Client: The target is the protein component of bacterial ribonuclease P: MHRSHRLRKNEEFQKVFQKGKSAANKQFVIYTLENQGQATFRIGISASKKIGNAVTRNKVKRLLKEAIAAIEDRIKPHLDIIVIVRPGVEEMPLASIQGSLMHALKRAKAIKAVEIHNEKRG

The starting design is an 87-residue minibinder: NKKERERFMKKAERYLKKLKGKKKYDEMEKLLKKAKKYLKKGDKEKTAHYLSKIEGIIIMQVISGEPSDVSLDQFETLVDLFVALQE

Structure prediction before any mutation:
Amino acid sequence: MHRSHRLRKNEEFQKVFQKGKSAANKQFVIYTLENQGQATFRIGISASKKIGNAVTRNKVKRLLKEAIAAIEDRIKPHLDIIVIVRPGVEEMPLASIQGSLMHALKRAKAIKAVEIHNEKRG
Amino acid sequence: NKKERERFMKKAERYLKKLKGKKKYDEMEKLLKKAKKYLKKGDKEKTAHYLSKIEGIIIMQVISGEPSDVSLDQFETLVDLFVALQE
Repeated sequence: MHRSHRLRKNEEFQKVFQKGKSAANKQFVIYTLENQGQATFRIGISASKKIGNAVTRNKVKRLLKEAIAAIEDRIKPHLDIIVIVRPGVEEMPLASIQGSLMHALKRAKAIKAVEIHNEKRG
Repeated sequence: NKKERERFMKKAERYLKKLKGKKKYDEMEKLLKKAKKYLKKGDKEKTAHYLSKIEGIIIMQVISGEPSDVSLDQFETLVDLFVALQE
């Protein structure tokens, strides 16, 4: 995931939590806040201490960064997003993490509408 | 169902009381009272709204990387209730 998509400052996190909307599934809690001053989305990842030690939490964060990078063209612009990782994600393969993350982001209304292509859609 | 959500709410109140006197407890207590009010009215959207505010306060403390009086683990019941309300 490119650094331009990273939400890093505490005050940015506070603003999203205080003013944003939230959605959840079993693996993730997603907070979103519209930010018209940003041309793209920005995303921050937090992993609970319940997941494990610092090594395990950092591994989970790296897997999530990979999953986000794989779908970043699907994420709506002008959003600040916080992904809260619930326990259990550390045992999942990347494909399952990506599927659950996409599901949670859709519930948070952070995913672009389905594109209609003129290929074989007919 | 309503009985299960009320059971989770009572557990959430018990867990929140363990944080009495800690950072932002008064704010979280007021938000929980609002969530409880709307839960009794059957307003799932407003219940979830106020619960999400409490979760945000807790998660911000965990995310800051500072030693915290509050952790996501201590409020797991609130997270479960929030997830249950989102169905």

Where do they meet?

Consultant: Binder helices 3 and 4 lie against target strands bearing S22, V29, Y31 and I84, a helix bearing F13 and F17, and a loop bearing R86. All structures and binding effects here are computed, not measured, and may be mistaken. Each mutant is compared with the parent sequence, the best design so far.

Client: Binder K53 hydrogen-bonds to the backbone of target Q18. I need something at least as good as the parent sequence. Does K53S clear that bar?

Consultant: No, it is predicted to fall short, and no reliable pose emerges. Serine is probably too short to reach that backbone.

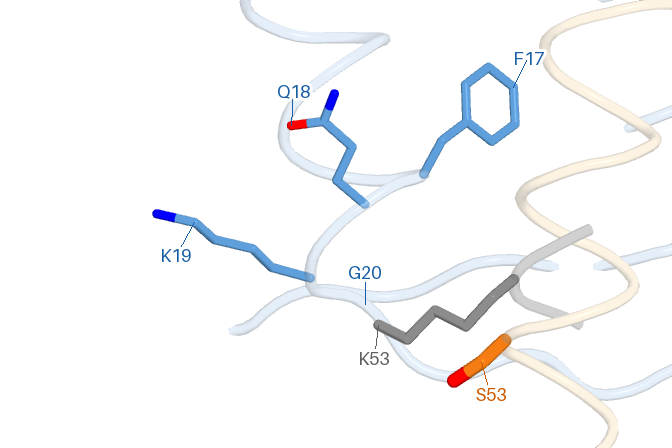
K53S near target F17, Q18, K19 and G20, with the old side chain gray, the new one orange and target residues blue. The close-ups each come from a single predicted structure, whose polar contacts are dashed; the text follows the consensus of the predictions, so the two can differ.

Client: The binder's last residue, E87, only grazes target R107. Is E87L likely to strengthen binding?

Consultant: No, weaker binding is expected, with the binder's placement uncertain. A negative charge may help near arginine even without close contact.

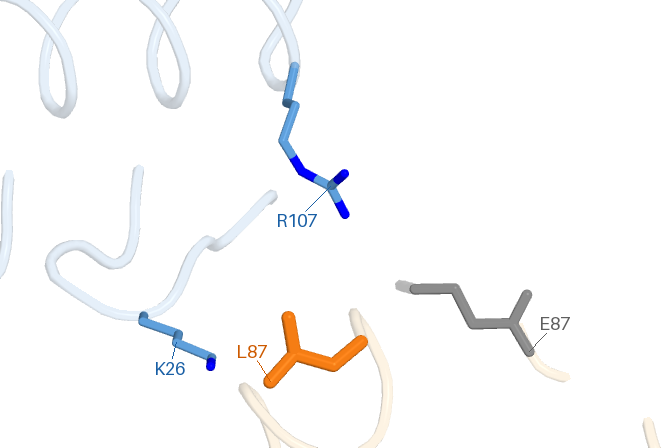
E87L beside target K26 and R107.

Client: Binder S52 makes a backbone hydrogen bond to target Y31, and binder D80 a salt bridge with target R86. With S52K and D80R, does the binder become less sticky?

Consultant: Yes, less sticky in the prediction, with no dependable pose. Arginine facing R86 plausibly repels it, though either substitution could be responsible.

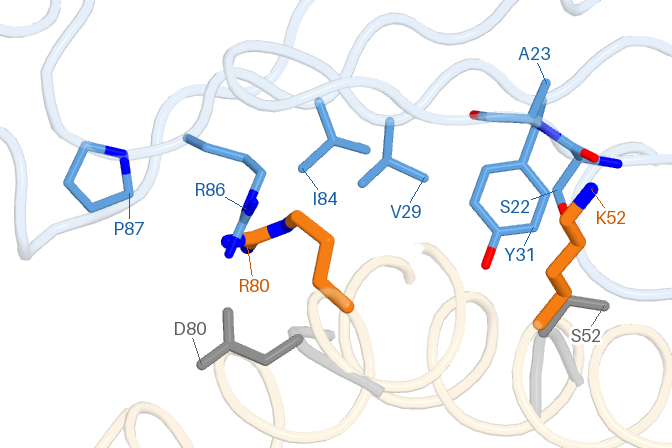
S52K and D80R, laid onto the parent's pose, with target S22, Y31 and R86.

Client: Back at E87 and its faint contact with target R107, what consequence does E87W have?

Consultant: Predicted binding becomes weaker, and the pose is unresolved. Two different hydrophobic replacements lose, suggesting that this terminus prefers a polar or acidic side chain.

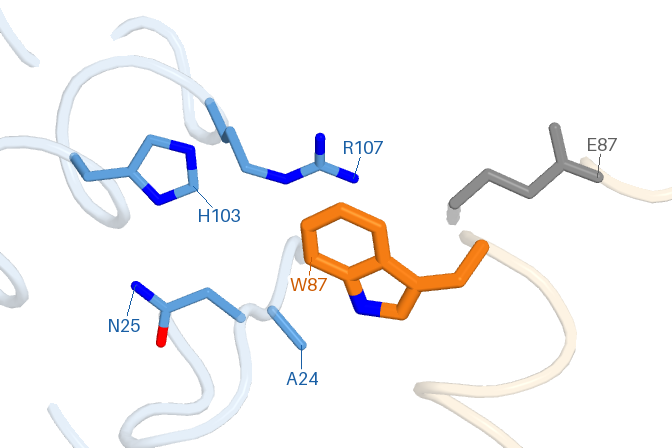
E87W with target A24, N25, H103 and R107.

Client: Binder I63, in helix 3, rests against target F13, F17 and S46. Does I63M at least match the parent sequence?

Consultant: Yes, it is predicted to surpass it, so I63M is carried forward. Methionine keeps both phenylalanines and leaves S46, while binder Q86 gains a hydrogen bond to target R107. A flexible, unbranched chain may fit the rings more comfortably.

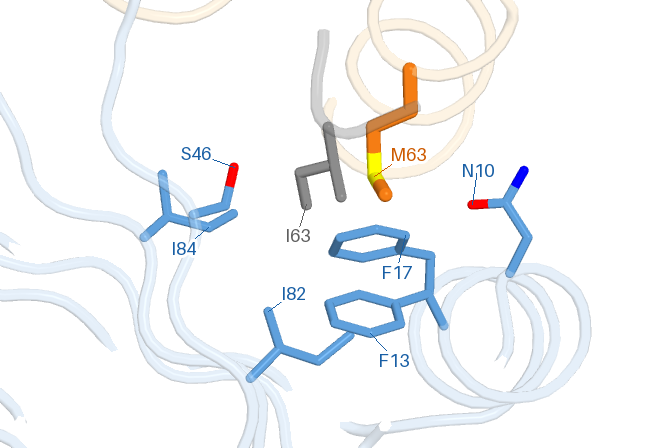
I63M among target F13, F17 and S46.

Client: Binder I59 also sits against target F17. Is I59E likely to strengthen binding?

Consultant: No, it is expected to weaken it greatly, leaving no trustworthy pose. In this parent sequence, glutamate may not recover the cost of shedding water beside an aromatic ring.

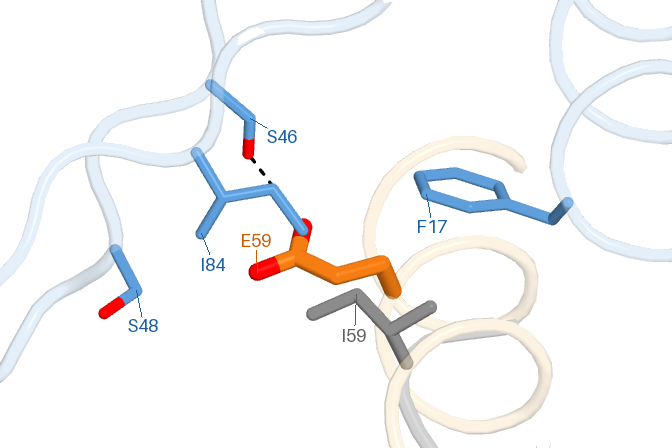
I59E with target F17, S46, S48 and I84.

Client: Binder E55 hydrogen-bonds to target Y31, and binder M60 lies along target Q14, F17 and Q18. Do E55V and M60T make the binder less sticky?

Consultant: Yes, the modelled grip loosens. V55 only skims Y31, and T60 keeps just Q14. Binder F75, F82 and Q86 also lose interactions with target I84, A23 and R107, respectively. Both replacements are short and beta-branched, so lost reach or a less stable helix could explain it, but their effects cannot be separated.

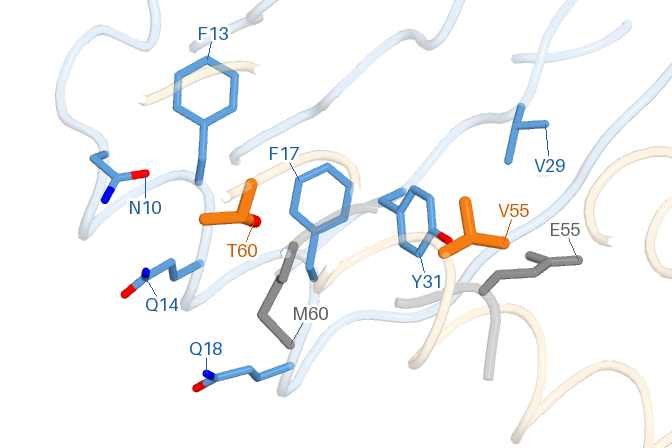
E55V and M60T near target Q14, F17, Q18 and Y31.

Client: Binder E76, in helix 4, touches target K50 and P87 and forms a salt bridge with R86. What does E76M do to binding?

Consultant: Computed binding becomes much weaker, with no settled pose. Methionine offers packing but no charge, so the salt bridge is probably what matters.

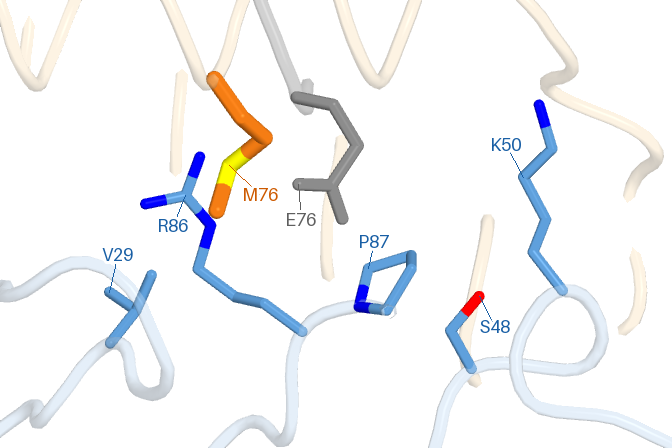
E76M with target K50, R86 and P87.

Client: Binder D80 pairs with that same arginine. Does D80Q hold up against the parent sequence?

Consultant: No, it is predicted to fall far short, and the binder cannot be placed reliably. Glutamine can hydrogen-bond but is neutral, suggesting that target R86 wants both acidic partners.

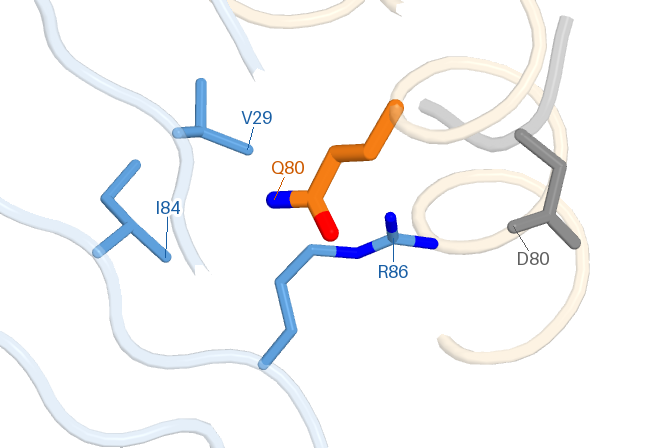
D80Q, laid onto the parent's pose, with target V29, I84 and R86.

Client: Binder L72 leans on target K50. Is L72Y, combined with D80W at that salt bridge, likely to strengthen binding?

Consultant: No, the pair is expected to weaken it. The pose shifts: Y72 finds no stable contact, and W80 lies against target R86 and P87. Binder M60 gains target N10, but binder G56, M63 and D73 lose interactions with target Y31, F17 and K50, respectively. Tryptophan packing probably cannot replace the charge pair, although L72Y may contribute.

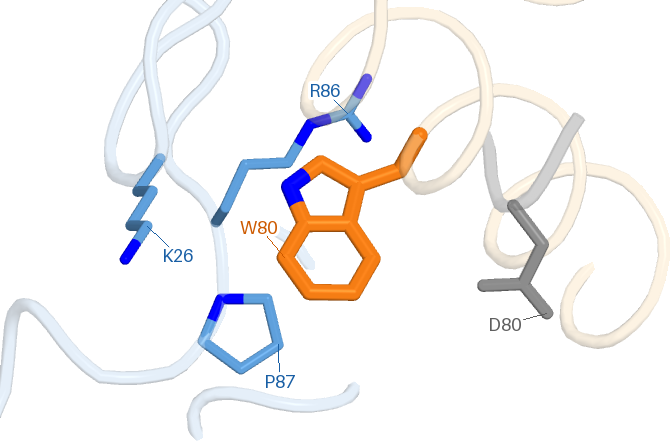
D80W, with the old binder laid onto the new pose, near target K26, R86 and P87.

Client: Binder S52 now hydrogen-bonds to target S22, and binder Q86 packs against and hydrogen-bonds to target R107. Is the mutant with S52N and Q86W less sticky?

Consultant: Yes, far less sticky by prediction, and without a credible pose. Larger side chains might disrupt either polar contact, so neither can be singled out.

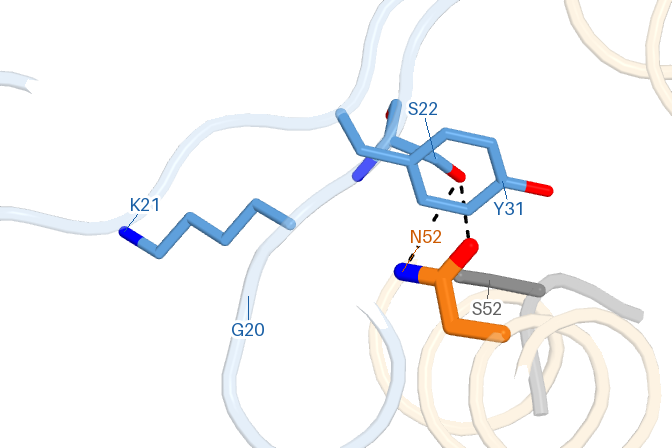
S52N beside target G20, K21, S22 and Y31.

Client: Binder F82 covers target S22, A23 and A24. What consequence does F82H have?

Consultant: Predicted binding becomes much stronger, and F82H joins the parent sequence. Histidine stays against S22 and hydrogen-bonds to its backbone, although binder E55 loses its bond to target Y31. A smaller, polar ring probably suits this strand because it can satisfy a backbone group that phenylalanine merely covers.

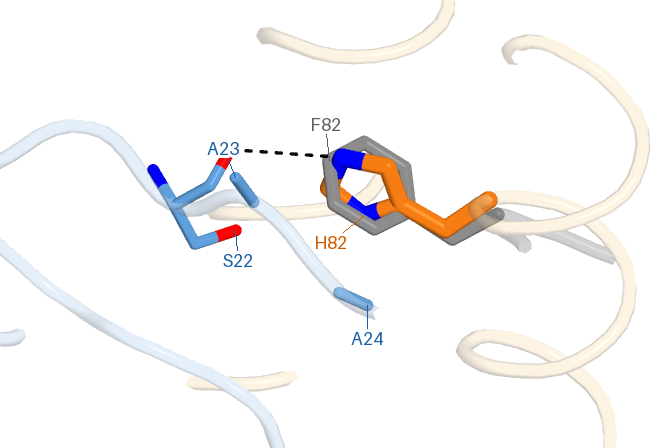
F82H against target S22, A23 and A24.

Client: Binder E55 now hydrogen-bonds to target S22, and binder I59 contacts target F17 and I84. Does E55M with I59E clear the bar?

Consultant: Yes, the mutant is predicted to beat the parent sequence, and both substitutions stay. E59 keeps F17 and I84 and adds a hydrogen bond to target S46, while M55 brushes target S22, V29 and Y31. Binder M60 gains target F13 and binder V62 gains target K49, though binder M63 leaves F17.

I59E alone was very unfavorable earlier, so context matters. Removing E55, one helical turn away, may relieve repulsion between glutamates, but H82 is also new since then.

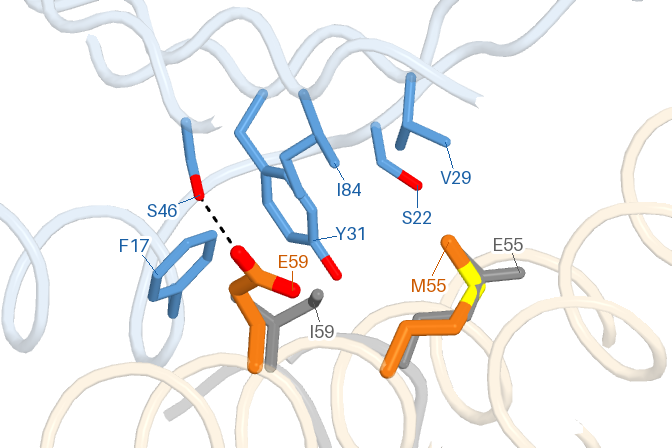
E55M and I59E with target F17, S22, Y31, S46 and I84.

Client: Binder K53 still bonds to the backbone of target Q18. Is K53W likely to strengthen binding?

Consultant: No, modelled binding weakens. Tryptophan makes no lasting target contact. Taken with serine, this suggests a need for lysine's long, flexible reach and terminal donor.

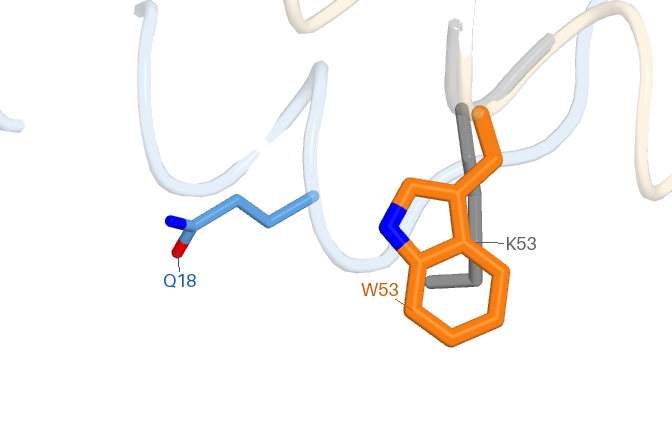
K53W beside target Q18.

Client: Binder Q86 retains its packing and hydrogen bond with target R107. Does Q86Y make the binder less sticky?

Consultant: No, it is predicted to be about equally sticky, and the parent sequence keeps Q86. Tyrosine hardly meets R107, so that hydrogen bond seems dispensable.

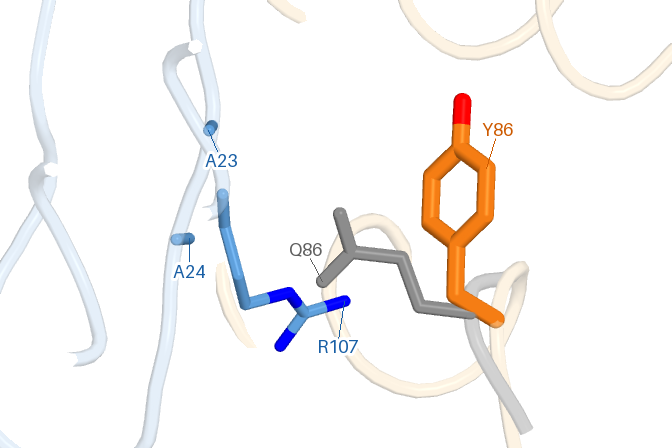
Q86Y near target A23, A24 and R107.

Client: Binder S52 hydrogen-bonds to target S22 and nestles against Y31, with a backbone bond there too. How does S52F affect binding?

Consultant: Computed binding becomes much weaker. F52 keeps the backbone bond and spreads over target S22, A23, A24, V29 and Y31, but serine's bond to S22 is gone. Binder H82 loses its S22 bond and A23 contact, and binder E76 leaves target K50. The ring probably crowds H82, costing more than its packing adds.

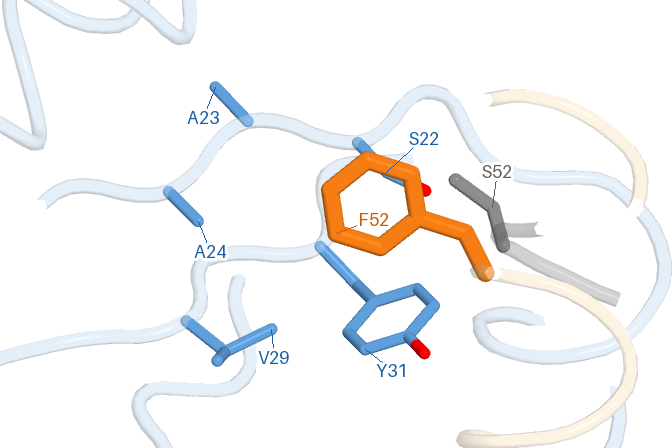
S52F among target S22, A23, A24, V29 and Y31.

Client: Which design comes out best overall?

Consultant: The one carrying E55M, I59E, I63M and F82H, predicted to bind far better than the start, with a confidently modelled interface: NKKERERFMKKAERYLKKLKGKKKYDEMEKLLKKAKKYLKKGDKEKTAHYLSKIMGIIEMQVMSGEPSDVSLDQFETLVDLHVALQE

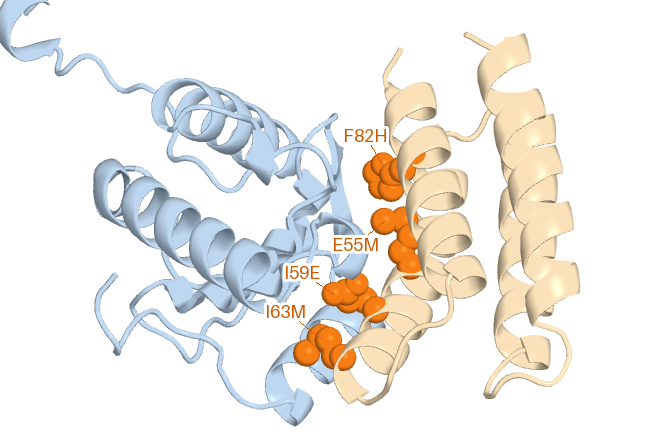
The final complex, with the target pale blue, the binder pale orange and side chains that differ from the start as orange spheres.

Client: What does this target want from a binder?

Consultant: On binder helix 4, the predictions favor acids at 76 and 80 facing target R86, and histidine at 82 bonding to target S22. Binder F75 and V79 supply hydrophobic packing around target V29, while binder L72 and D73 meet target K50.

On helix 3, they favor a small serine at 52, lysine at 53 reaching target Q18, and methionines at 60 and 63 against the target's F13 and F17 patch. Glutamate at 59 is favored only in the design that also has M55 and H82.

They argue against neutralizing the partners of R86, adding bulk at binder position 52, or making the terminal E87 hydrophobic.